The target was a C-type lectin domain-containing protein from Durocryptodira.

Target sequence: MPRVRPVSHAGCTWTGLAPEQLPSETIRGSEKMGPVAYFSLCLLGCLIFNPSLEGVQGVACPRSWLPFHDSCYRYVPQEKTWMEAEADCQNHWHGAHLISIHSAEENNILADYMKWNLTKNSPVWIGLSDPMEDQSWRWTDESPVSFRAWEKGQPNNQNSNEHCVVLERPGFQKWHDYPCDRRFSFICKRKP

Starting minibinder sequence: SFRTDLLLAFLTFKTAYLEMIKEMEKQGTGEASKKLIAEIKAAFDELQARFVPLLDEIQKIMNQ

Predicted structure:
């Protein structure tokens, strides 16, 4: 299957081999990455994973916890009700709760974490709930609610029985309210 | 598990990558800087696209 190389120069009246009309400069068959871009990413990787070159990342998370900024996250695959999930987070680690989410960047990295961690296509509990059942949403860790990622039309409080919140499949970027007695896997969050 | 370790390492790298891009966008306002930033973003997107299927293959092997 021939690859098209649309590199042409109108000024090429000489010929023989017309290098600029052919992939003549060291054709690696890839326009996927420029050498400088690839090198920049390699250097970043070396800096991150070479403790002798960095002072401290500032965040020390337990083994198998995902570090992001000033927090640590752990996916728990066992499916529990929202209340059981929150209790499980607290029982495993002092100061841990179901996740709170405060920026698009945090929401997106957690979405990636879920997309690449899950073998099932089901929602994932987060620490947002409506304990007064009046759409006054609160994080279990008592942090302020400012960032939102509700899907269009959400929360919908279907059957007046949806007071807990998930990251909804398939992208795990959008929030939906669900009955708190449903059983889903979850993510715990703590400070280091 | 090895798969989990690779996933966490990659997400740690992605976090640092996103911070690097933010800082470059804050400092680099010229056309050459914007082009370099776009090239780095494209390179990262390709890297991520190749990494995700690798995790799936590793999981299949480890489940054997």
């Amino acid at each position: 299957m021939p690859r098209v190389r649309p590199v042409s120069h109108a000024g090429c009246t000489w010929t023989g081999l017309a290098p600029e009309q052919l992939p003549s400069e060291t054709i690696r068959g890839s326009e996927k990455m420029g050498p400088v871009a690839y090198f920049s990413l390699c250097l970043l990787g070396c800096l991150i994973f070479n403790p002798s070159l960095e002072g401290v990342q500032g965040v020390a998370c337990p083994r198998s916890w995902l570090p992001f900024h000033d927090s640590c996250y752990r996916y728990v695959p066992q499916e529990k009700t929202w209340m059981e999930a929150e209790a499980d987070c607290q029982n495993h680690w002092h100061g841990a709760h179901l996740i709170s989410i405060h920026s698009a960047e945090e929401n997106n990295i957690l979405a990636d974490y879920m997309k690449w961690n899950l073998t099932k296509n089901s929602p994932v509990w987060i620490g947002l709930s409506d304990p007064m059942e009046d759409q006054s949403w609160r994080w279990t860790d008592e942090s302020p609610v400012s960032f939102r990622a509700w899907e269009k039309g959400q929360p919908n409080n279907q059957n007046s029985n949806e007071h807990c919140v998930v990251l909804e499949r398939p992208g795990f970027q959008k929030w939906h309210d669900y009955p708190c007695d449903r059983r889903f896997s979850f993510i715990c969050k703590r400070k280091p | 598990s090895f798969r989990t370790d690779l996933l966490l390492a990659f997400l740690t790298f992605k976090t640092a990558y996103l911070e690097m891009i933010k800082e470059m966008e804050k400092q680099g306002t010229g056309e050459a800087s914007k082009k370099l930033i776009a090239e780095i973003k494209a390179a990262f997107d390709e890297l991520q696209a190749r990494f995700v299927p690798l995790l799936d293959e590793i999981q299949k092997i480890m489940n054997q």

However plausible they seem, the structures and binding effects described here were all computed, not measured.

## Candidate 1: K22R and E46W

Our model suggested that the binder replacements K22R and E46W hindered recognition of the target. On helix 1, K22 had formed a salt bridge with target E105, whereas arginine only grazed target E105 and H69. On helix 2, W46 gained a contact with target M33, but binder L7 and L8 lost theirs with target N117 and Y113, respectively. The losses probably outweighed the gain, and the starting design remained the parent sequence, the best so far.

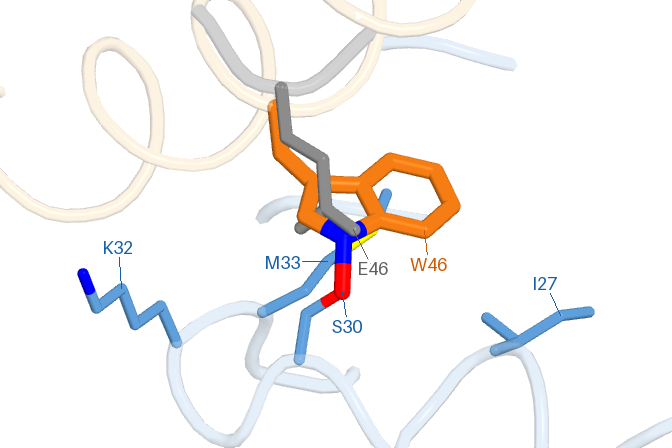
E46W is shown with the old side chain in gray, the new one in orange, and target I27, S30, K32 and M33 in blue. Each close-up shows one of several predicted models, with close polar atoms joined by dashes; some don't hold up in repeat predictions, and the text doesn't count them.

## Candidate 2: E19L and L55F

The predicted verdict on E19L with L55F was reduced binding. On helix 1, leucine still lay against target H69 but could not keep glutamate's hydrogen bond to it. On helix 2, F55 reached target W116, apparently too little compensation for the lost polar contact.

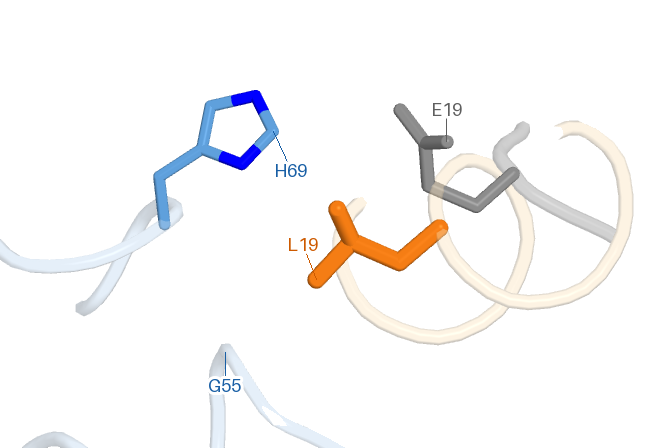
E19L is shown with target G55 and H69.

## Candidate 3: E19D and Q48E

Under E19D and Q48E, the interface was expected to become weaker. The shorter D19 preserved the hydrogen bond to target H69. On helix 2, E48 still rested on target W116 but brought a negative charge near target D112, making repulsion a plausible cause.

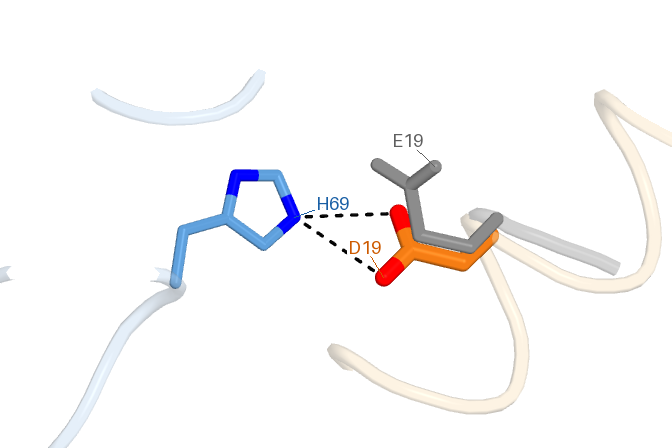
E19D is shown beside target H69.

## Candidate 4: T4E and Q48E

Modelling suggested that T4E with Q48E impaired recognition. On helix 1, T4 had no stable partner, and glutamate only brushed target N117. Binder E48 again approached the like charge of target D112, this time also giving up its packing against target W116.

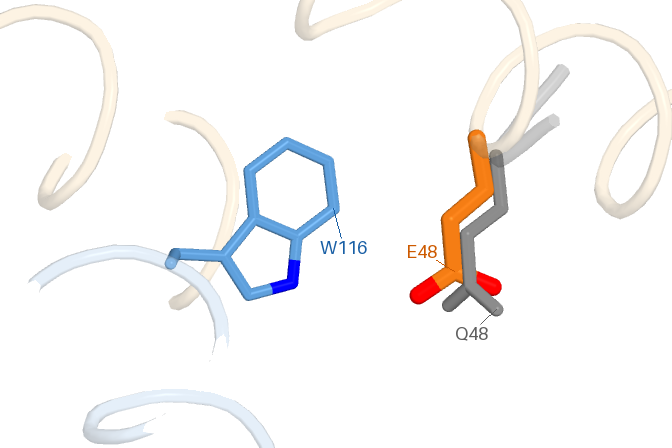
Q48E is shown beside target W116.

## Candidate 5: Y17F and M20Q

For Y17F with M20Q, the computed verdict was greatly reduced binding. Neither helix 1 residue had consistently touched the target, and the candidate could not be placed reliably, so contacts did not explain the result. One replacement removed a hydroxyl and the other made a hydrophobic side chain polar, but their effects could not be separated.

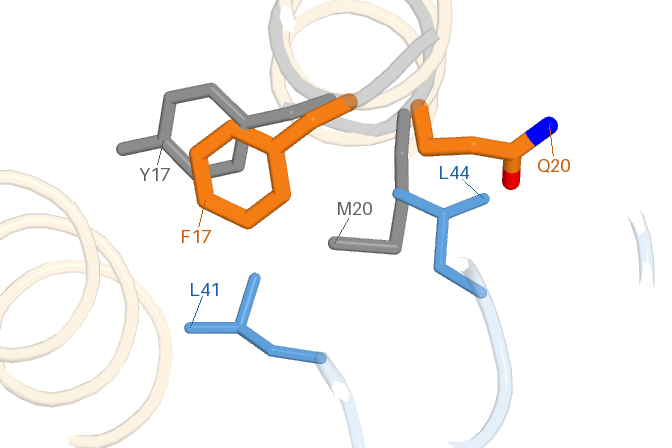
M20Q and Y17F are overlaid on the parent's pose, with target L41 and L44.

## Candidate 6: L36F

With L36F, the interface was predicted to become stronger. Leucine at this helix 2 position had made no lasting contact, whereas phenylalanine packed against target V36, and the binder shifted its pose. The larger ring probably reached a hydrophobic surface that leucine could not. This candidate became the parent sequence.

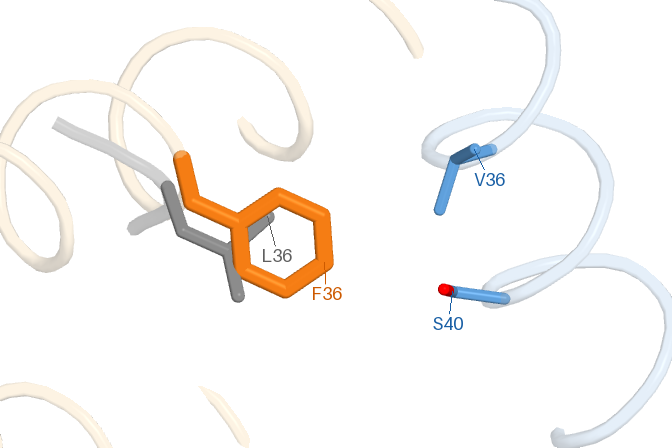
L36F is shown with target V36 and S40.

## Candidate 7: A9S and Q48E

Our model suggested that A9S with Q48E severely hindered recognition. In the parent, A9 on helix 1 had lain against target F49, and Q48 against target W116. No reliable arrangement emerged for the candidate, so repulsion from target D112 could only be suspected from the earlier cases.

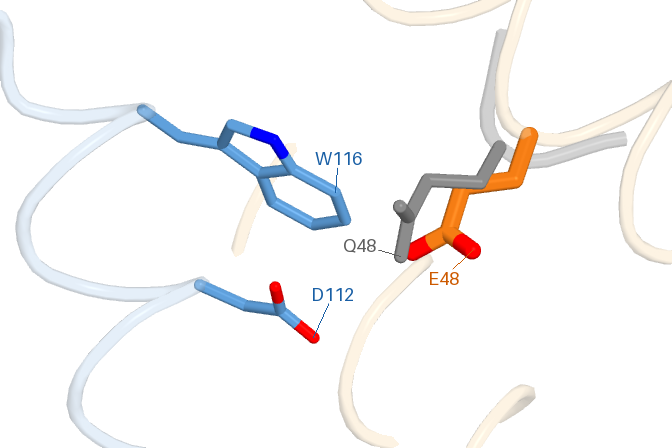
Q48E is shown with target D112 and W116.

## Candidate 8: A9S

The predicted verdict on A9S alone was essentially unchanged binding. Serine, only a hydroxyl larger than alanine, kept the contact with target F49. This pointed to Q48E, alone or in combination, as the previous candidate's liability. The parent sequence stayed as it was.

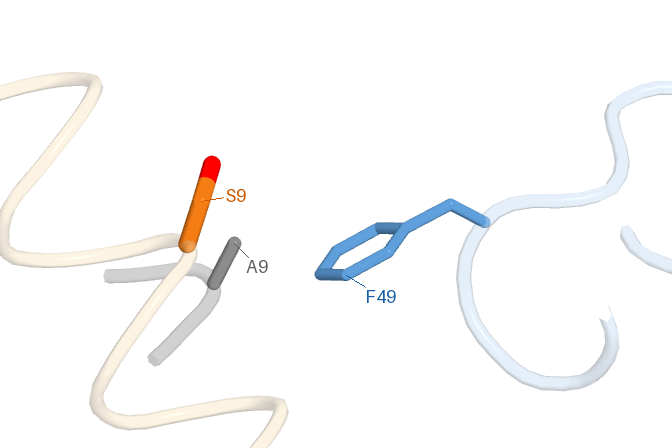
A9S is shown beside target F49.

## Candidate 9: A9S and D56E

Under A9S and D56E, the modelled interface became stronger. Binder S9 no longer held steadily to target F49, and position 56 on helix 2 had no stable partner before or after, although binder L8 gained a contact with target W65. Since A9S alone had been neutral, adding D56E appeared to make the difference, for reasons its own contacts did not reveal. Both replacements entered the parent sequence.

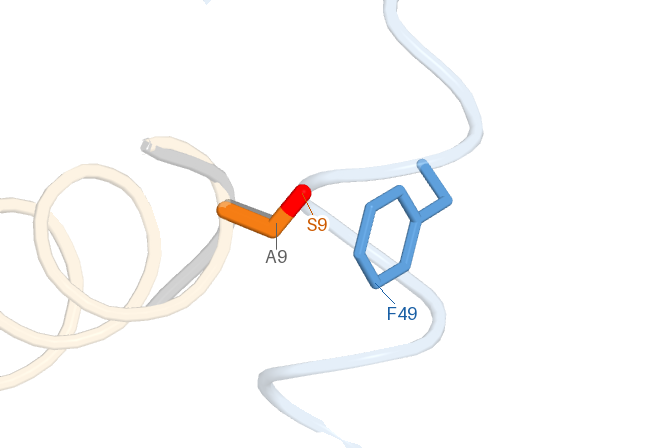
A9S is shown with target F49.

## Candidate 10: T12E and F36A

The model indicated that T12E with F36A greatly hindered recognition. On helix 1, T12 had skimmed target I48, L66 and P67, and glutamate settled against P67. Alanine at position 36 lost the contact with target V36. The pose shifted and binder R3 reached target L118, but binder D5 lost its salt bridge to target R63, and L8 left target W65. Removing the ring and placing a charge near nonpolar residues could both have contributed.

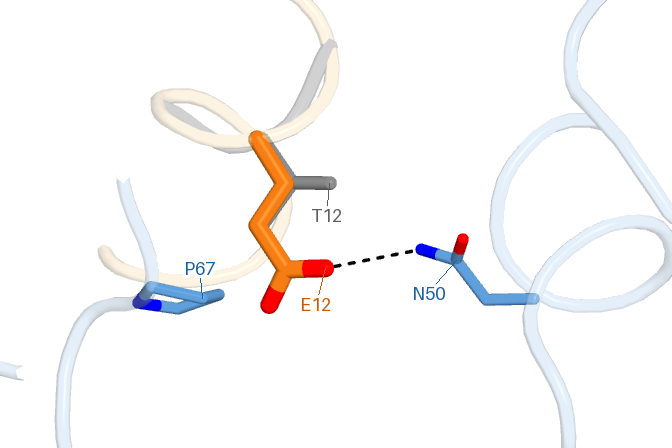
T12E is shown with target N50 and P67, with the old binder overlaid on the new pose.

## Candidate 11: Q48E

The computed verdict on Q48E alone was greatly reduced binding. Glutamine had packed against target W116, while the similarly shaped glutamate lost that contact and lay near target D112. Binder L55 gained W116 as a partner, but the D5 salt bridge to target R63 and the L7 contact with target N117 disappeared. This candidate isolated Q48E and supported the inference that an acid was poorly tolerated beside the target's aspartate.

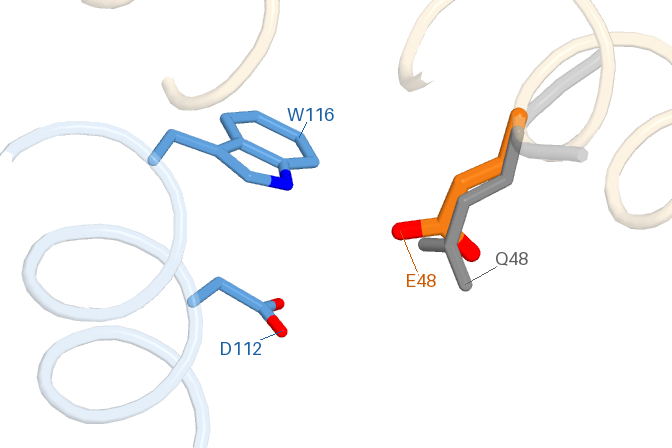
Q48E is shown near target D112 and W116.

## Candidate 12: A16W and E39I

Under A16W and E39I, the interface was expected to weaken. On helix 1, the small A16 had fitted against target L44. Tryptophan met target L53 instead, in a shifted pose that brought binder F13 onto target L47. On helix 2, E39I removed a faint contact with target A37. The bulky indole may have been too large for alanine's place.

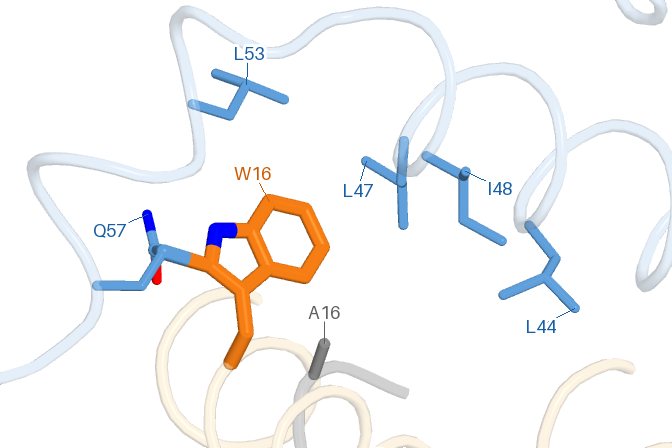
A16W is shown with target L44, L47, I48, L53 and Q57.

## Candidate 13: R3Q and L7A

Our model suggested that R3Q with L7A, both on helix 1, sharply impaired recognition. Glutamine lost arginine's hydrogen bond to the backbone of target W116. Leucine had covered target Y113, W116 and N117, while alanine reached only W116. The binder moved, gaining contacts from L11 to target D112 and from T15 to target P67, but losing the D5 salt bridge and the L8 contacts with target W65 and Y113. Together, the original residues probably anchored this end of the helix.

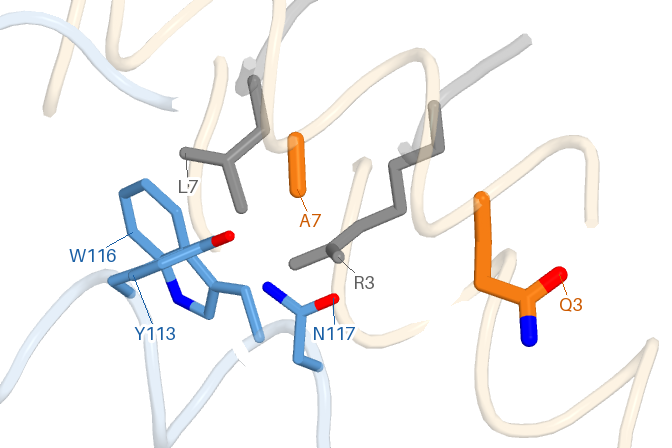
L7A and R3Q are shown with target Y113, W116 and N117.

## Candidate 14: F13S and F36N

For F13S with F36N, the predicted verdict was reduced binding. On helix 1, F13 had nestled among target L41, L44, G45 and I48, whereas serine merely grazed that helix. Likewise, N36 scarcely reached target V36. The shifted binder made new contacts through R3 and F10, but these apparently could not make up for two aromatic rings on a hydrophobic surface.

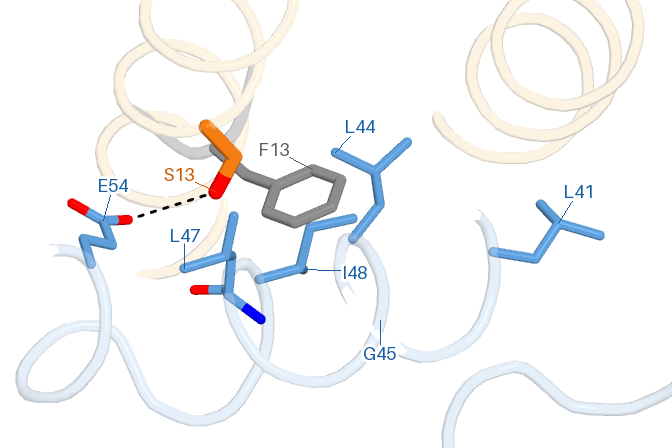
F13S is shown with target L41, L44, G45, L47, I48 and E54.

## Candidate 15: T4E and P53K

With T4E and P53K, the interface was predicted to strengthen. Unlike threonine, E4 lightly touched target S64, Y113 and N117, while position 53 had no lasting contact before or after. Such marginal contacts explained little. Replacing proline may have steadied helix 2, since proline lacks the backbone hydrogen used in helical hydrogen bonds, but neither replacement was tested alone. Both were carried into the parent sequence.

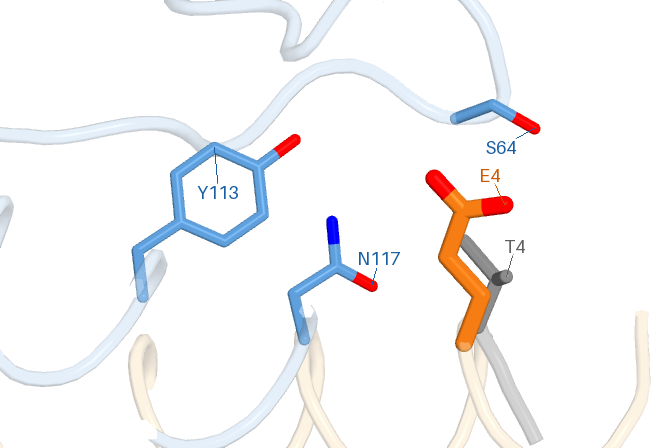
T4E is shown with target S64, Y113 and N117.

## Candidate 16: F10Y and Y17A

Modelling suggested that F10Y with Y17A hindered recognition. Either ring at position 10, on helix 1, lay against target W116. Binder Y17 had by now come to rest on target L41, and alanine lost that contact, only brushing target L44. The missing ring seemed the likelier cause, although the added hydroxyl could not be excluded.

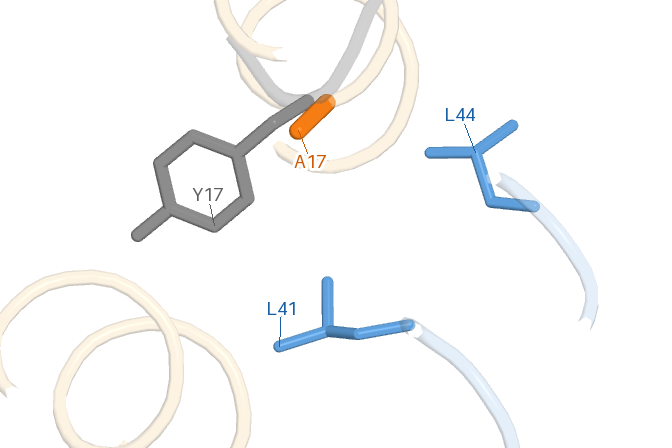
Y17A is shown with target L41 and L44.

## Candidate 17: T12L and A43E

The computed verdict on T12L with A43E was reduced binding. Leucine replaced threonine's light contacts with packing against target V56 and P67, while position 43 on helix 2 moved from target M33 to V36. In the altered pose, binder T15 and A16 also reached target V56, but F13 exchanged target L41, G45 and F49 for L43. Dislodging F13 may have cost more than the new contacts supplied.

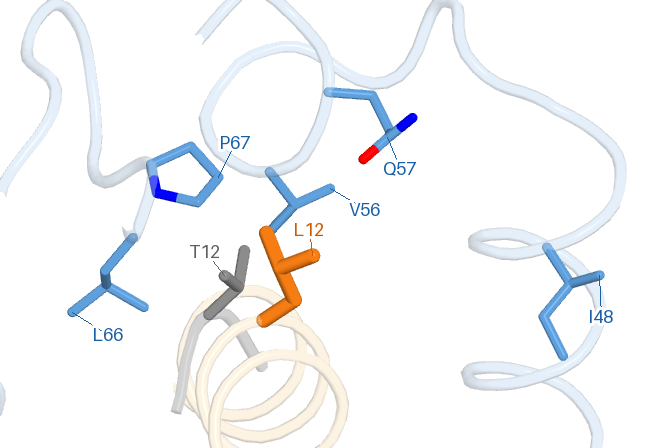
T12L is shown with target I48, V56, Q57, L66 and P67.

## Candidate 18: T15K and Y17L

Under T15K and Y17L, the interface was expected to become much weaker. Both helix 1 positions kept their partners, target F68 and L41 respectively, but binder E19 lost its hydrogen bond to target H69. The long, charged lysine may have disturbed that neighbouring bond, though the contacts did not fully explain so large a drop.

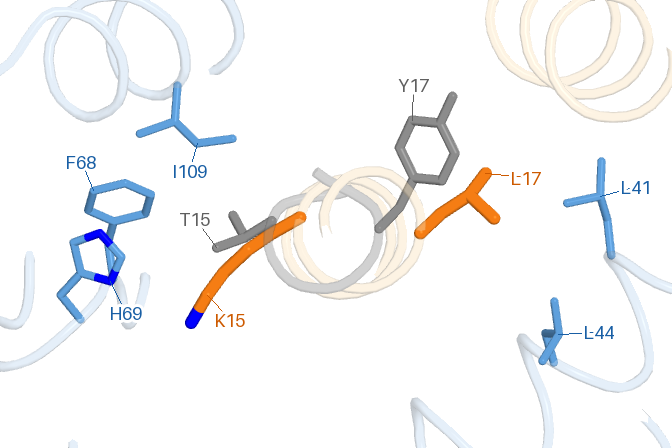
T15K and Y17L are shown with target L41, L44, F68, H69 and I109.

## What the target favored

The best design was candidate 15, which carried T4E, A9S, L36F, P53K and D56E. It was predicted to bind far better than the starting design, with a confidently modelled interface.

Final sequence: SFREDLLLSFLTFKTAYLEMIKEMEKQGTGEASKKFIAEIKAAFDELQARFVKLLEEIQKIMNQ

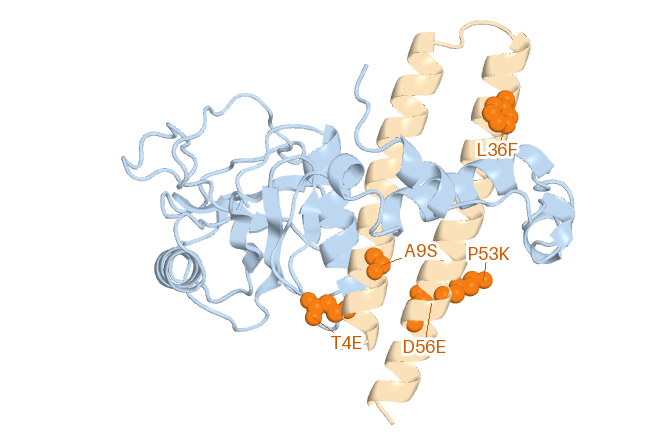
The final complex is shown with the target in pale blue, the binder in pale orange, and side chains that differ from the start as orange spheres.

The predictions favored a binder that covered two largely hydrophobic regions. In the first, binder L7, L8 and L11 spread over target L66, Y113 and W116, with binder F10, Q48, V52 and L55 also surrounding W116. In the second, along the target helix from V36 to F49, the preferred designs had aromatic side chains at binder positions 13, 17 and 36, small ones at 9 and 16, and methionine at 20.

The favored polar contacts joined binder R3 to the target W116 backbone, D5 to target R63, K14 to target D112, and E19 to target H69. The predictions also preferred designs with E4, K53 and E56, although these made little or no contact.

The clearest thing to avoid was a negative charge at binder position 48, near target D112, where neutral glutamine was preferred. More tentatively, because the evidence came from paired replacements, the predictions favored keeping the large hydrophobic side chains at 7, 13, 17 and 36 and avoiding added bulk or charge at 12, 15, 16 and 43.